Client: What is the target, and which site are we discussing?

Consultant: It is a DUF306 domain-containing protein from Corynebacterium, possibly a single domain of it. The site spans several strands and their neighboring loops.

Client: The target sequence is: MARALYALATAAALTLSACGAKEDIWQVTAVYTDPSVPGDLPADAHGSANFSLSGSTVHGTTPCALVTAQVTLEDEQVSIDSVDMRPRSGVDCTGGRLHTHEQLASLLEPGLLFDVNVHPNSRLSLVKVDPDVVDTPIITLRKL

The starting design, a 69-residue helical minibinder, is: MREYRRFLDELVEEIAERYGIPPMRVRALLFEIAFELGEEGVREVKRRAAENPDGDFPEIAREVREAAA

Folding the sequences together gives this model.
Amino acid sequence: MARALYALATAAALTLSACGAKEDIWQVTAVYTDPSVPGDLPADAHGSANFSLSGSTVHGTTPCALVTAQVTLEDEQVSIDSVDMRPRSGVDCTGGRLHTHEQLASLLEPGLLFDVNVHPNSRLSLVKVDPDVVDTPIITLRKL
Amino acid sequence: MREYRRFLDELVEEIAERYGIPPMRVRALLFEIAFELGEEGVREVKRRAAENPDGDFPEIAREVREAAA
Repeated sequence: MARALYALATAAALTLSACGAKEDIWQVTAVYTDPSVPGDLPADAHGSANFSLSGSTVHGTTPCALVTAQVTLEDEQVSIDSVDMRPRSGVDCTGGRLHTHEQLASLLEPGLLFDVNVHPNSRLSLVKVDPDVVDTPIITLRKL
Repeated sequence: MREYRRFLDELVEEIAERYGIPPMRVRALLFEIAFELGEEGVREVKRRAAENPDGDFPEIAREVREAAA
């Protein structure tokens, strides 16, 4: 009984669809791609990677690029179907911005699948799914 | 900075080994604590983990965040 009710509530959380609310903007707060390195963003990259979802389309930025991606969201997972990434003009794509951009670019590729974990205080984790790897990359985000 | 970074690295290794959780997931959980509660929150998580070594680390971390809220 209780599991079925929670499953229905989880399905109702798909109100992230355009039908249910204004589009939220999710700011990247950390990116983990190396288990020996802290994932927090460099100071010069903070605030420069943001994403929103409208229907099945993700629009956003990395520190160095404009991103448009087609995704499929199902069963608390998101998969990337296609990605268009174009350089941002007028930005200084060096140092921490370049580092963070390269991390995100490596995780925004067609065919990749992420578990979506919802946390308190309007925060999300995207954990890369890879059955051959124990410790996979993670992106953390907060709602603005 | 050197001192906290070493402390953090050692804690990540300890938690990952004790609870069988991948190191990057441990880092992400500790980051959420540090972001909201600072270093004091991370030290509280270490203390509670030592008190409950057979427990569920994600739940321990969640409880620290909730107790401080």

How are the designs judged?

Consultant: Each is compared with the working design, the best so far. All structures and effects come from computation on the modelled interface, and none is measured.

Client: Take E to L at position 32 with E to D at position 36, both in binder helix 2. What do these glutamates touch?

Consultant: The starting design has no reliable placement on the target, so their partners are unknown. Predicted affinity decreases with this pair. The variant also lacks a dependable pose, leaving no contacts to explain the change.

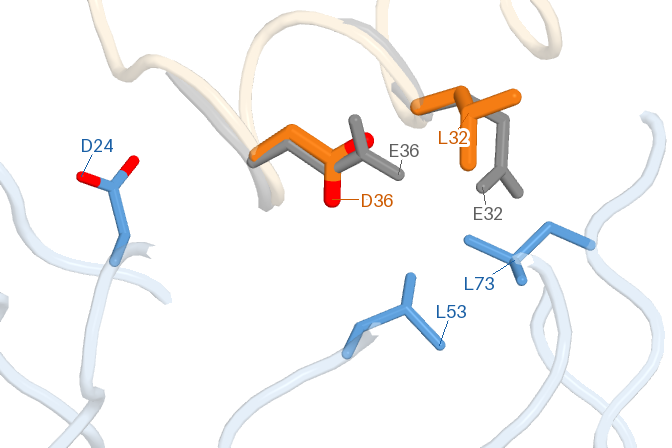
E to L at position 32 and E to D at position 36 are shown near target D24, L53 and L73, with old side chains gray, new ones orange and target residues blue. Only one of the repeated predictions is pictured each time, with dashes for its possible hydrogen bonds; a bond that most other predictions lack is treated as absent in the text.

Client: What about M to G at position 24, in the same helix?

Consultant: The methionine has no known contacts either. This mutation is predicted to destabilize the complex, whose arrangement stays uncertain. Glycine generally weakens helices, which might contribute.

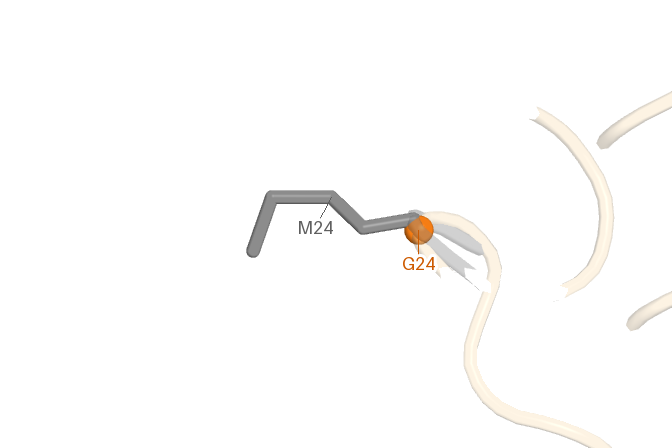
M to G at position 24 is shown with no target residue close enough to draw.

Client: And E to N at position 32?

Consultant: Again the glutamate's partners are unknown, and predicted affinity decreases. Swapping its charge for a shorter, neutral amide yields no trustworthy pose, so the cause is unclear.

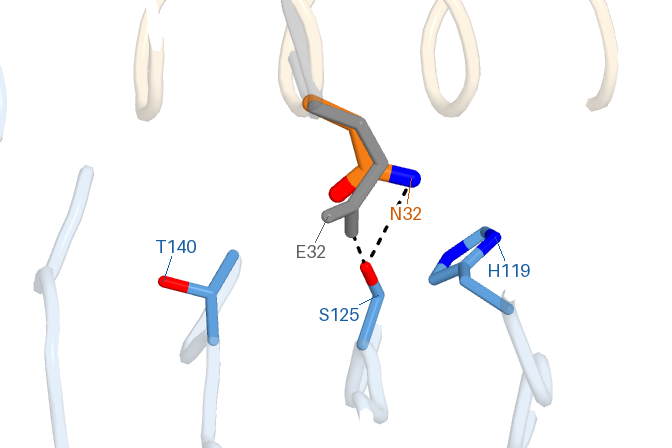
E to N at position 32 is shown with target H119, S125 and T140.

Client: How does F to H at position 31 fare?

Consultant: This helix 2 phenylalanine cannot be placed against the target yet. The mutation is predicted to destabilize the complex. Histidine offers a more polar ring, but without a settled pose I cannot say what it meets.

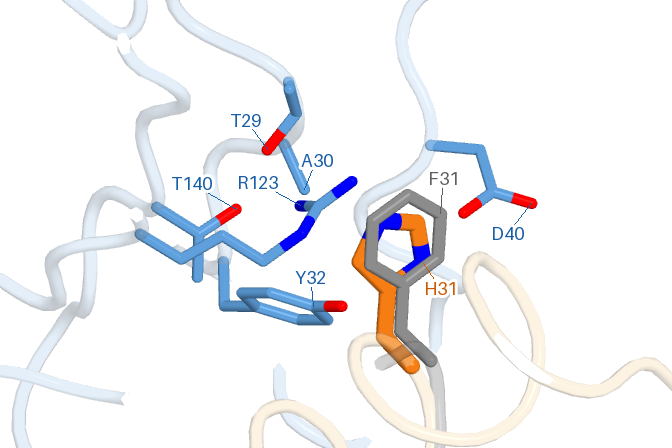
F to H at position 31 is shown with target T29, Y32, D40 and T140.

Client: Consider F to D at position 35 with E to D at position 36.

Consultant: Neither old residue has an assignable contact. Predicted affinity increases, and the binder now takes a credible pose. Both aspartates form salt bridges with target R123. Binder D35 also rests against that arginine, while D36 touches and hydrogen-bonds to target N121. Charge pairing probably helps locate the helix, though neither mutation can take sole credit. Both enter the working design.

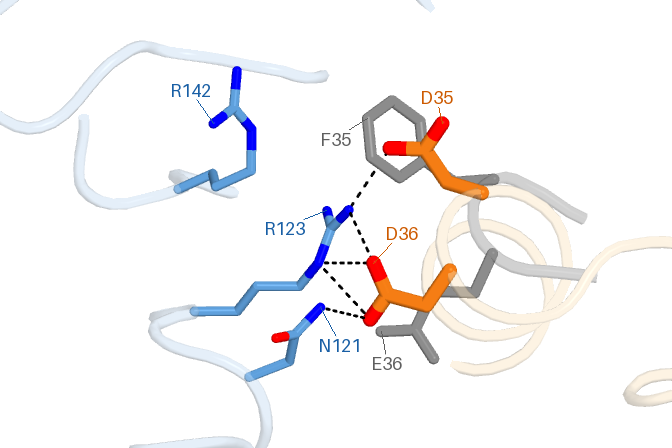
F to D at position 35 and E to D at position 36 are shown with target N121, R123 and R142.

Client: What happens with M to D at position 24 and R to Y at position 27?

Consultant: In the working design, M24 nestles against target Y32, T33, D34, P35, D135 and T136, with a backbone hydrogen bond to D135. Binder R27 leans on target Y32. The pair is predicted to destabilize the complex greatly, and the pose becomes unreliable. An aspartate near target D34 and D135 could be repelled, although the tyrosine may share the blame.

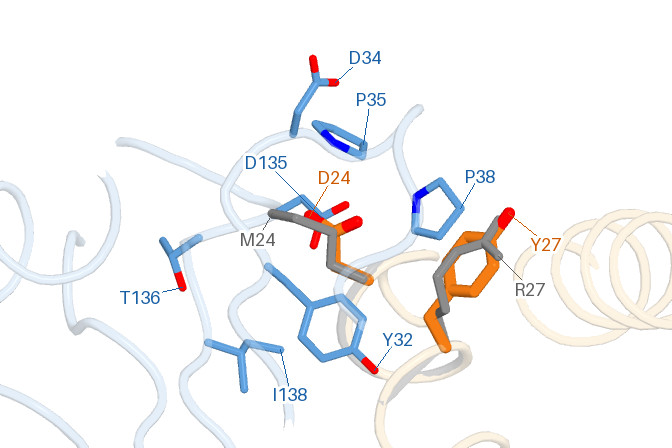
M to D at position 24 and R to Y at position 27 are shown with target Y32, D34, P35 and D135.

Client: And R to I at position 25?

Consultant: That helix 2 arginine lies against target I138. Predicted affinity decreases sharply, and no convincing pose remains. Isoleucine might seem a natural partner for another isoleucine, but arginine's reach or its charged tip may matter here.

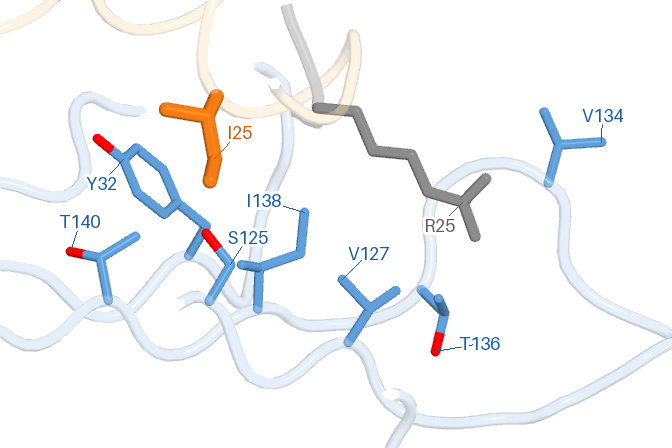
R to I at position 25 is shown with target V134, T136 and I138.

Client: Suppose we combine M to R at position 24 with R to Y at position 65.

Consultant: M24 sits between the target loops carrying P35 and D135. Binder R65, in helix 4, touches target P120 and hydrogen-bonds to its backbone, despite lying near the like charge of target R123. A large destabilization of the complex is predicted, with no dependable placement. Position 24 may prefer an uncharged side chain, but losing the R65 hydrogen bond could also count.

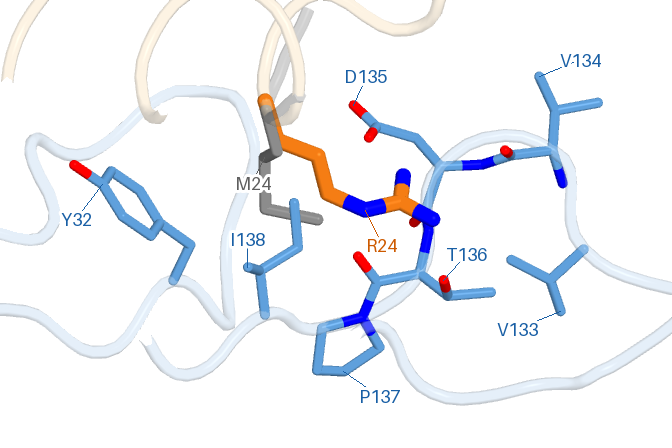
M to R at position 24 is shown with target Y32, D135, T136 and I138.

Client: What does D to R at position 36 do?

Consultant: Binder D36 hydrogen-bonds to target N121 and pairs with target R123. Predicted affinity decreases steeply, and the binder loses its defined pose. Reversing the charge likely turns attraction to R123 into repulsion.

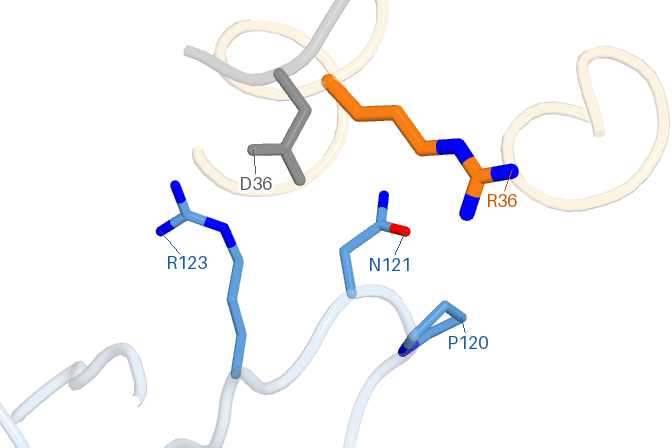
D to R at position 36 is shown with target P120, N121 and R123.

Client: How about R to K at position 25 with R to E at position 27?

Consultant: These arginines contact target I138 and Y32, respectively. Together the mutations are predicted to destabilize the complex severely, leaving its geometry uncertain. Lysine keeps the charge but lacks arginine's flat tip, while glutamate reverses the charge near an acidic loop. Either could be responsible.

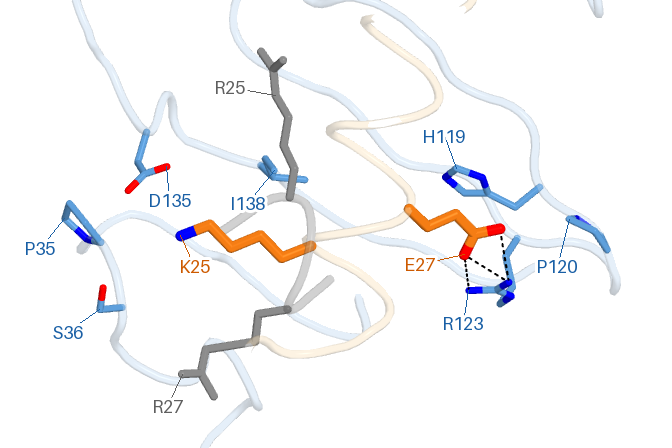
R to K at position 25 and R to E at position 27 are shown with target P35, S36, D135 and I138.

Client: What about E to L at position 32 by itself?

Consultant: Binder E32 now touches target H119 and R123, hydrogen-bonding to the histidine. The mutation is predicted to stabilize the complex. Leucine gives up that bond but keeps both neighbors and reaches target T140, while binder R27 gains a hydrogen bond to the backbone of target P35. Nonpolar packing against these strands seems worth more than the polar contact. L32 joins the working design. The first design also had L32 and D36, but with F35, so context evidently matters.

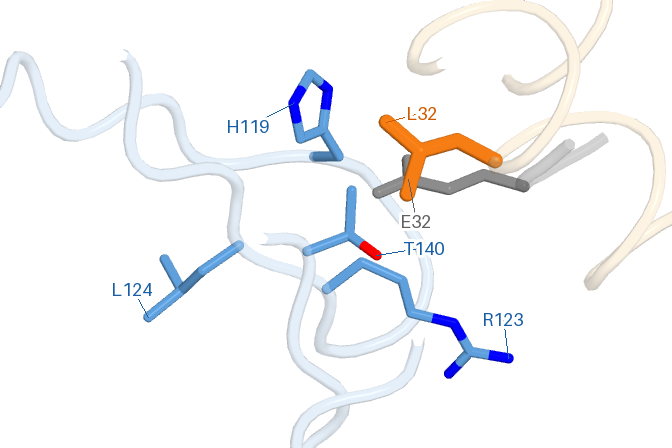
E to L at position 32 is shown with target H119, R123 and T140.

Client: Take F to H at position 31 together with D to L at position 35.

Consultant: Binder F31 lies against target T29, A30 and D40, and binder D35 makes a salt bridge with target R123. Predicted affinity increases greatly. H31 hydrogen-bonds to target T29 and T140 and fits against both, as well as A30. L35 covers target T29 and R123, and binder P23 now meets target P35. Histidine probably satisfies the threonine hydroxyls while leucine packs beside it, with D36 still there to pair with R123. The gain belongs to the pair, and histidine alone did not help the starting design. Both are carried forward.

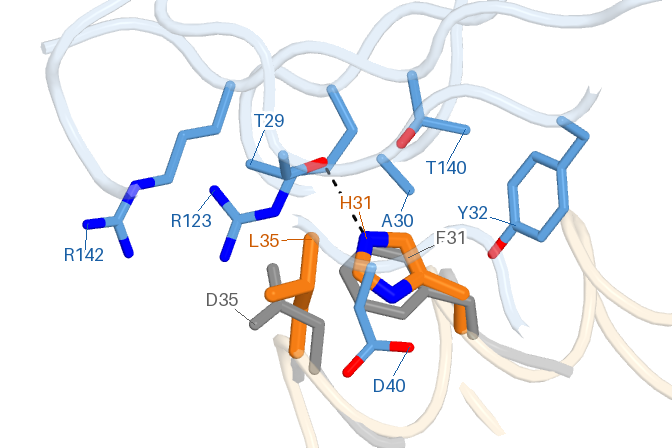
F to H at position 31 and D to L at position 35 are shown with target T29, A30, R123 and T140.

Client: And R to Y at position 5 with L to Y at position 35?

Consultant: R5, in binder helix 1, touches target P38, while L35 sits on target T29 and R123. This design is predicted to destabilize the complex strongly and has no reliable pose. Tyrosine may be too bulky for the leucine's space, though the change at position 5 could contribute.

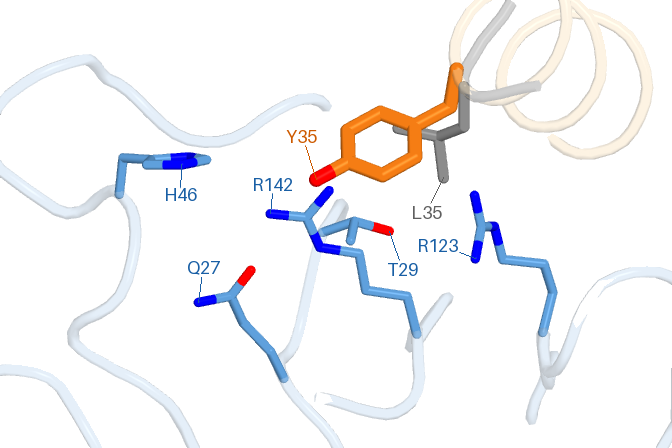
L to Y at position 35 is shown with target T29, R123 and R142.

Client: What follows from H to A at position 31 and R to Y at position 65?

Consultant: H31 bonds to target T29 and T140, and R65 to the backbone of target P120. Predicted affinity decreases by a wide margin. Alanine only grazes target Y32, and tyrosine stays against P120 without the hydrogen bond. Binder R5 loses target P38, and binder P23 and R27 lose their links to target P35. The missing hydrogen bonds at both mutated positions plausibly loosen the wider interface.

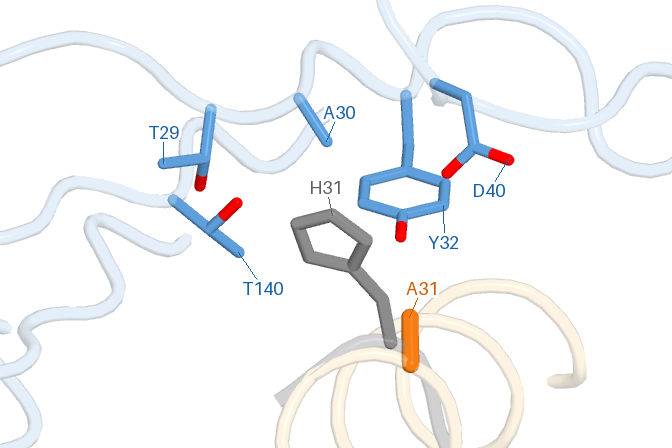
H to A at position 31 is shown with target T29, Y32 and T140.

Client: Consider L to Y at position 32 and L to W at position 35.

Consultant: Both leucines contact target R123, with L32 also on target H119 and T140, and L35 on target T29. Predicted affinity decreases drastically, and the pose is no longer credible. Large rings on neighboring helical turns may crowd the strands, though their effects cannot be separated.

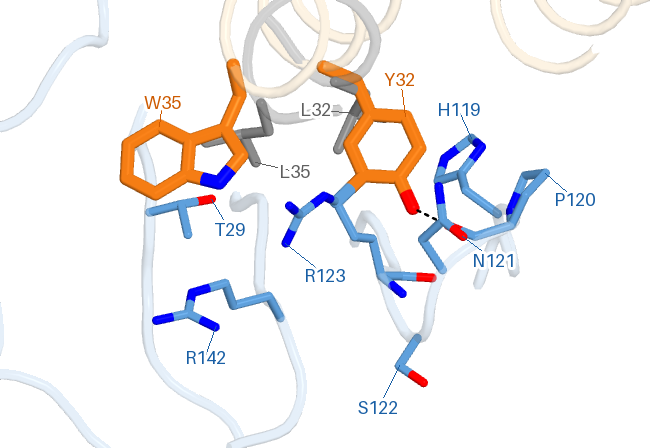
L to Y at position 32 and L to W at position 35 are shown with target T29, H119 and R123.

Client: How do P to E at position 23 and H to Y at position 31 compare?

Consultant: Binder P23, early in helix 2, rests on target P35, and H31 links target T29 and T140. The mutations are predicted to destabilize the complex heavily, with no trustworthy placement left. Tyrosine may be too long to reproduce histidine's bonds, and glutamate brings charge toward acidic target loops.

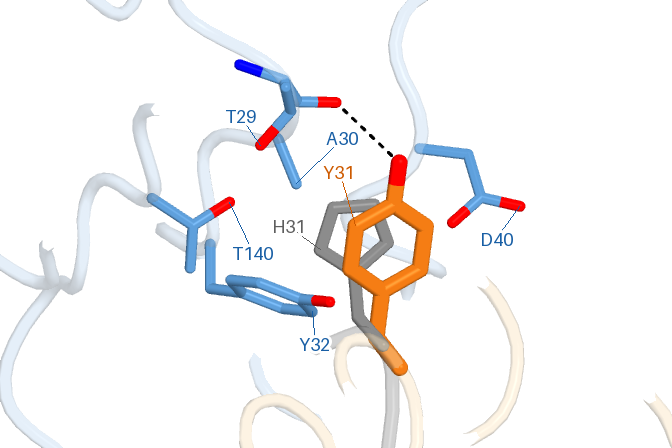
H to Y at position 31 is shown with target T29, A30 and T140.

Client: What if they are P to Y at position 23 and H to N at position 31?

Consultant: The same proline and threonine contacts are at stake. Predicted affinity decreases. Y23 keeps target P35 and adds a backbone hydrogen bond to target D135, and binder M24 picks up target P137. However, N31 bonds to target Y32 and D40 instead of the threonines, and binder L35 loses target T29. The new contacts apparently cannot repay those lost around T29 and T140.

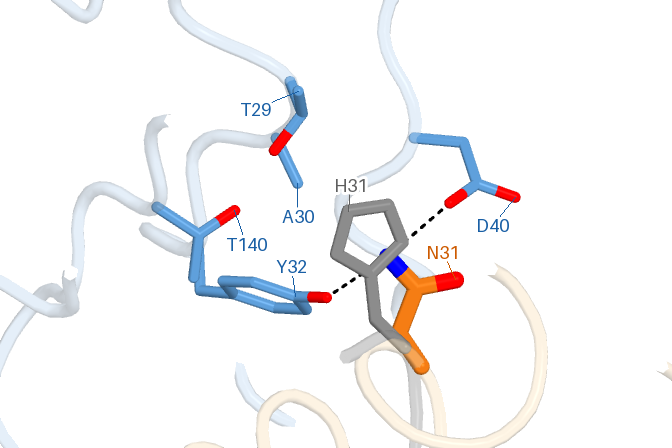
H to N at position 31 is shown with target T29, Y32, D40 and T140.

Client: And R to H at position 27?

Consultant: Binder R27 lies along target Y32 and V37 and hydrogen-bonds to the backbone of target P35. The mutation is predicted to destabilize the complex. Histidine retains only Y32, and binder P23 also parts from target P35. The shorter side chain probably cannot reach that loop.

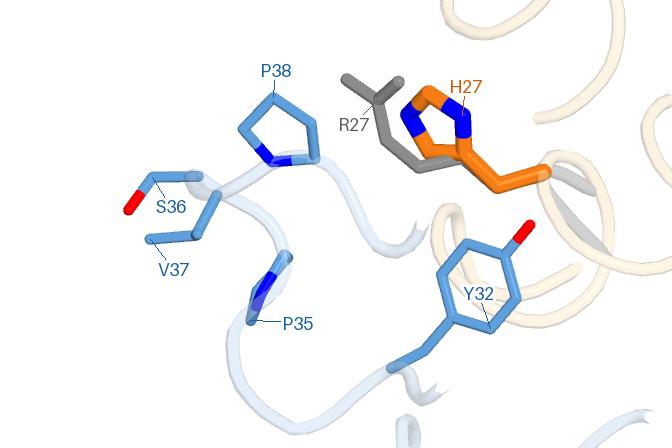
R to H at position 27 is shown with target Y32, P35 and V37.

Client: Which design is best overall?

Consultant: The one with F to H at position 31, E to L at position 32, F to L at position 35 and E to D at position 36. Its predicted affinity is far above the starting design's, and its interface is modelled with confidence.

Its sequence is: MREYRRFLDELVEEIAERYGIPPMRVRALLHLIALDLGEEGVREVKRRAAENPDGDFPEIAREVREAAA

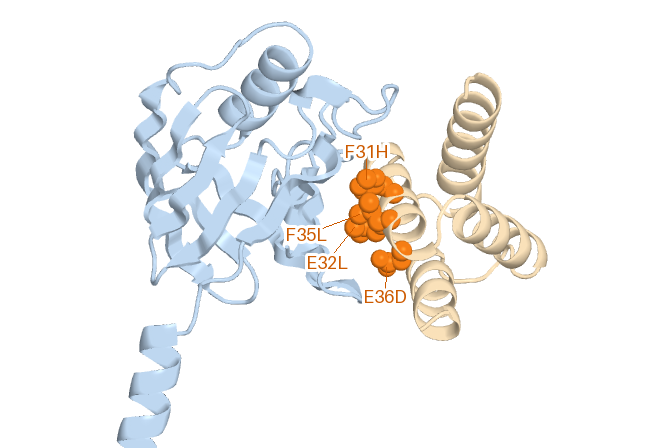
The whole final complex is shown with the target pale blue, the binder pale orange and side chains that differ from the start as orange spheres.

Client: What does this target want from a binder?

Consultant: The predictions favor an interface carried mainly by helix 2. On the strand side, they favor histidine at binder position 31 to bond with target T29 and T140, leucines at 32 and 35 to pack around target R123, and aspartate at 36 to pair with that arginine.

Toward the loops, they favor methionine at binder position 24 between target P35 and D135, arginine at 25 against target I138, and arginine at 27 reaching the backbone of target P35. Binder R5, P23 and R65 add contacts with target prolines, though none was changed alone.

They argue against positive charge at binder position 36, isoleucine at 25 and histidine at 27. Less certainly, because those mutations came in pairs, they disfavor charge at 24, replacing the histidine at 31, and bulky aromatic rings at 32 or 35.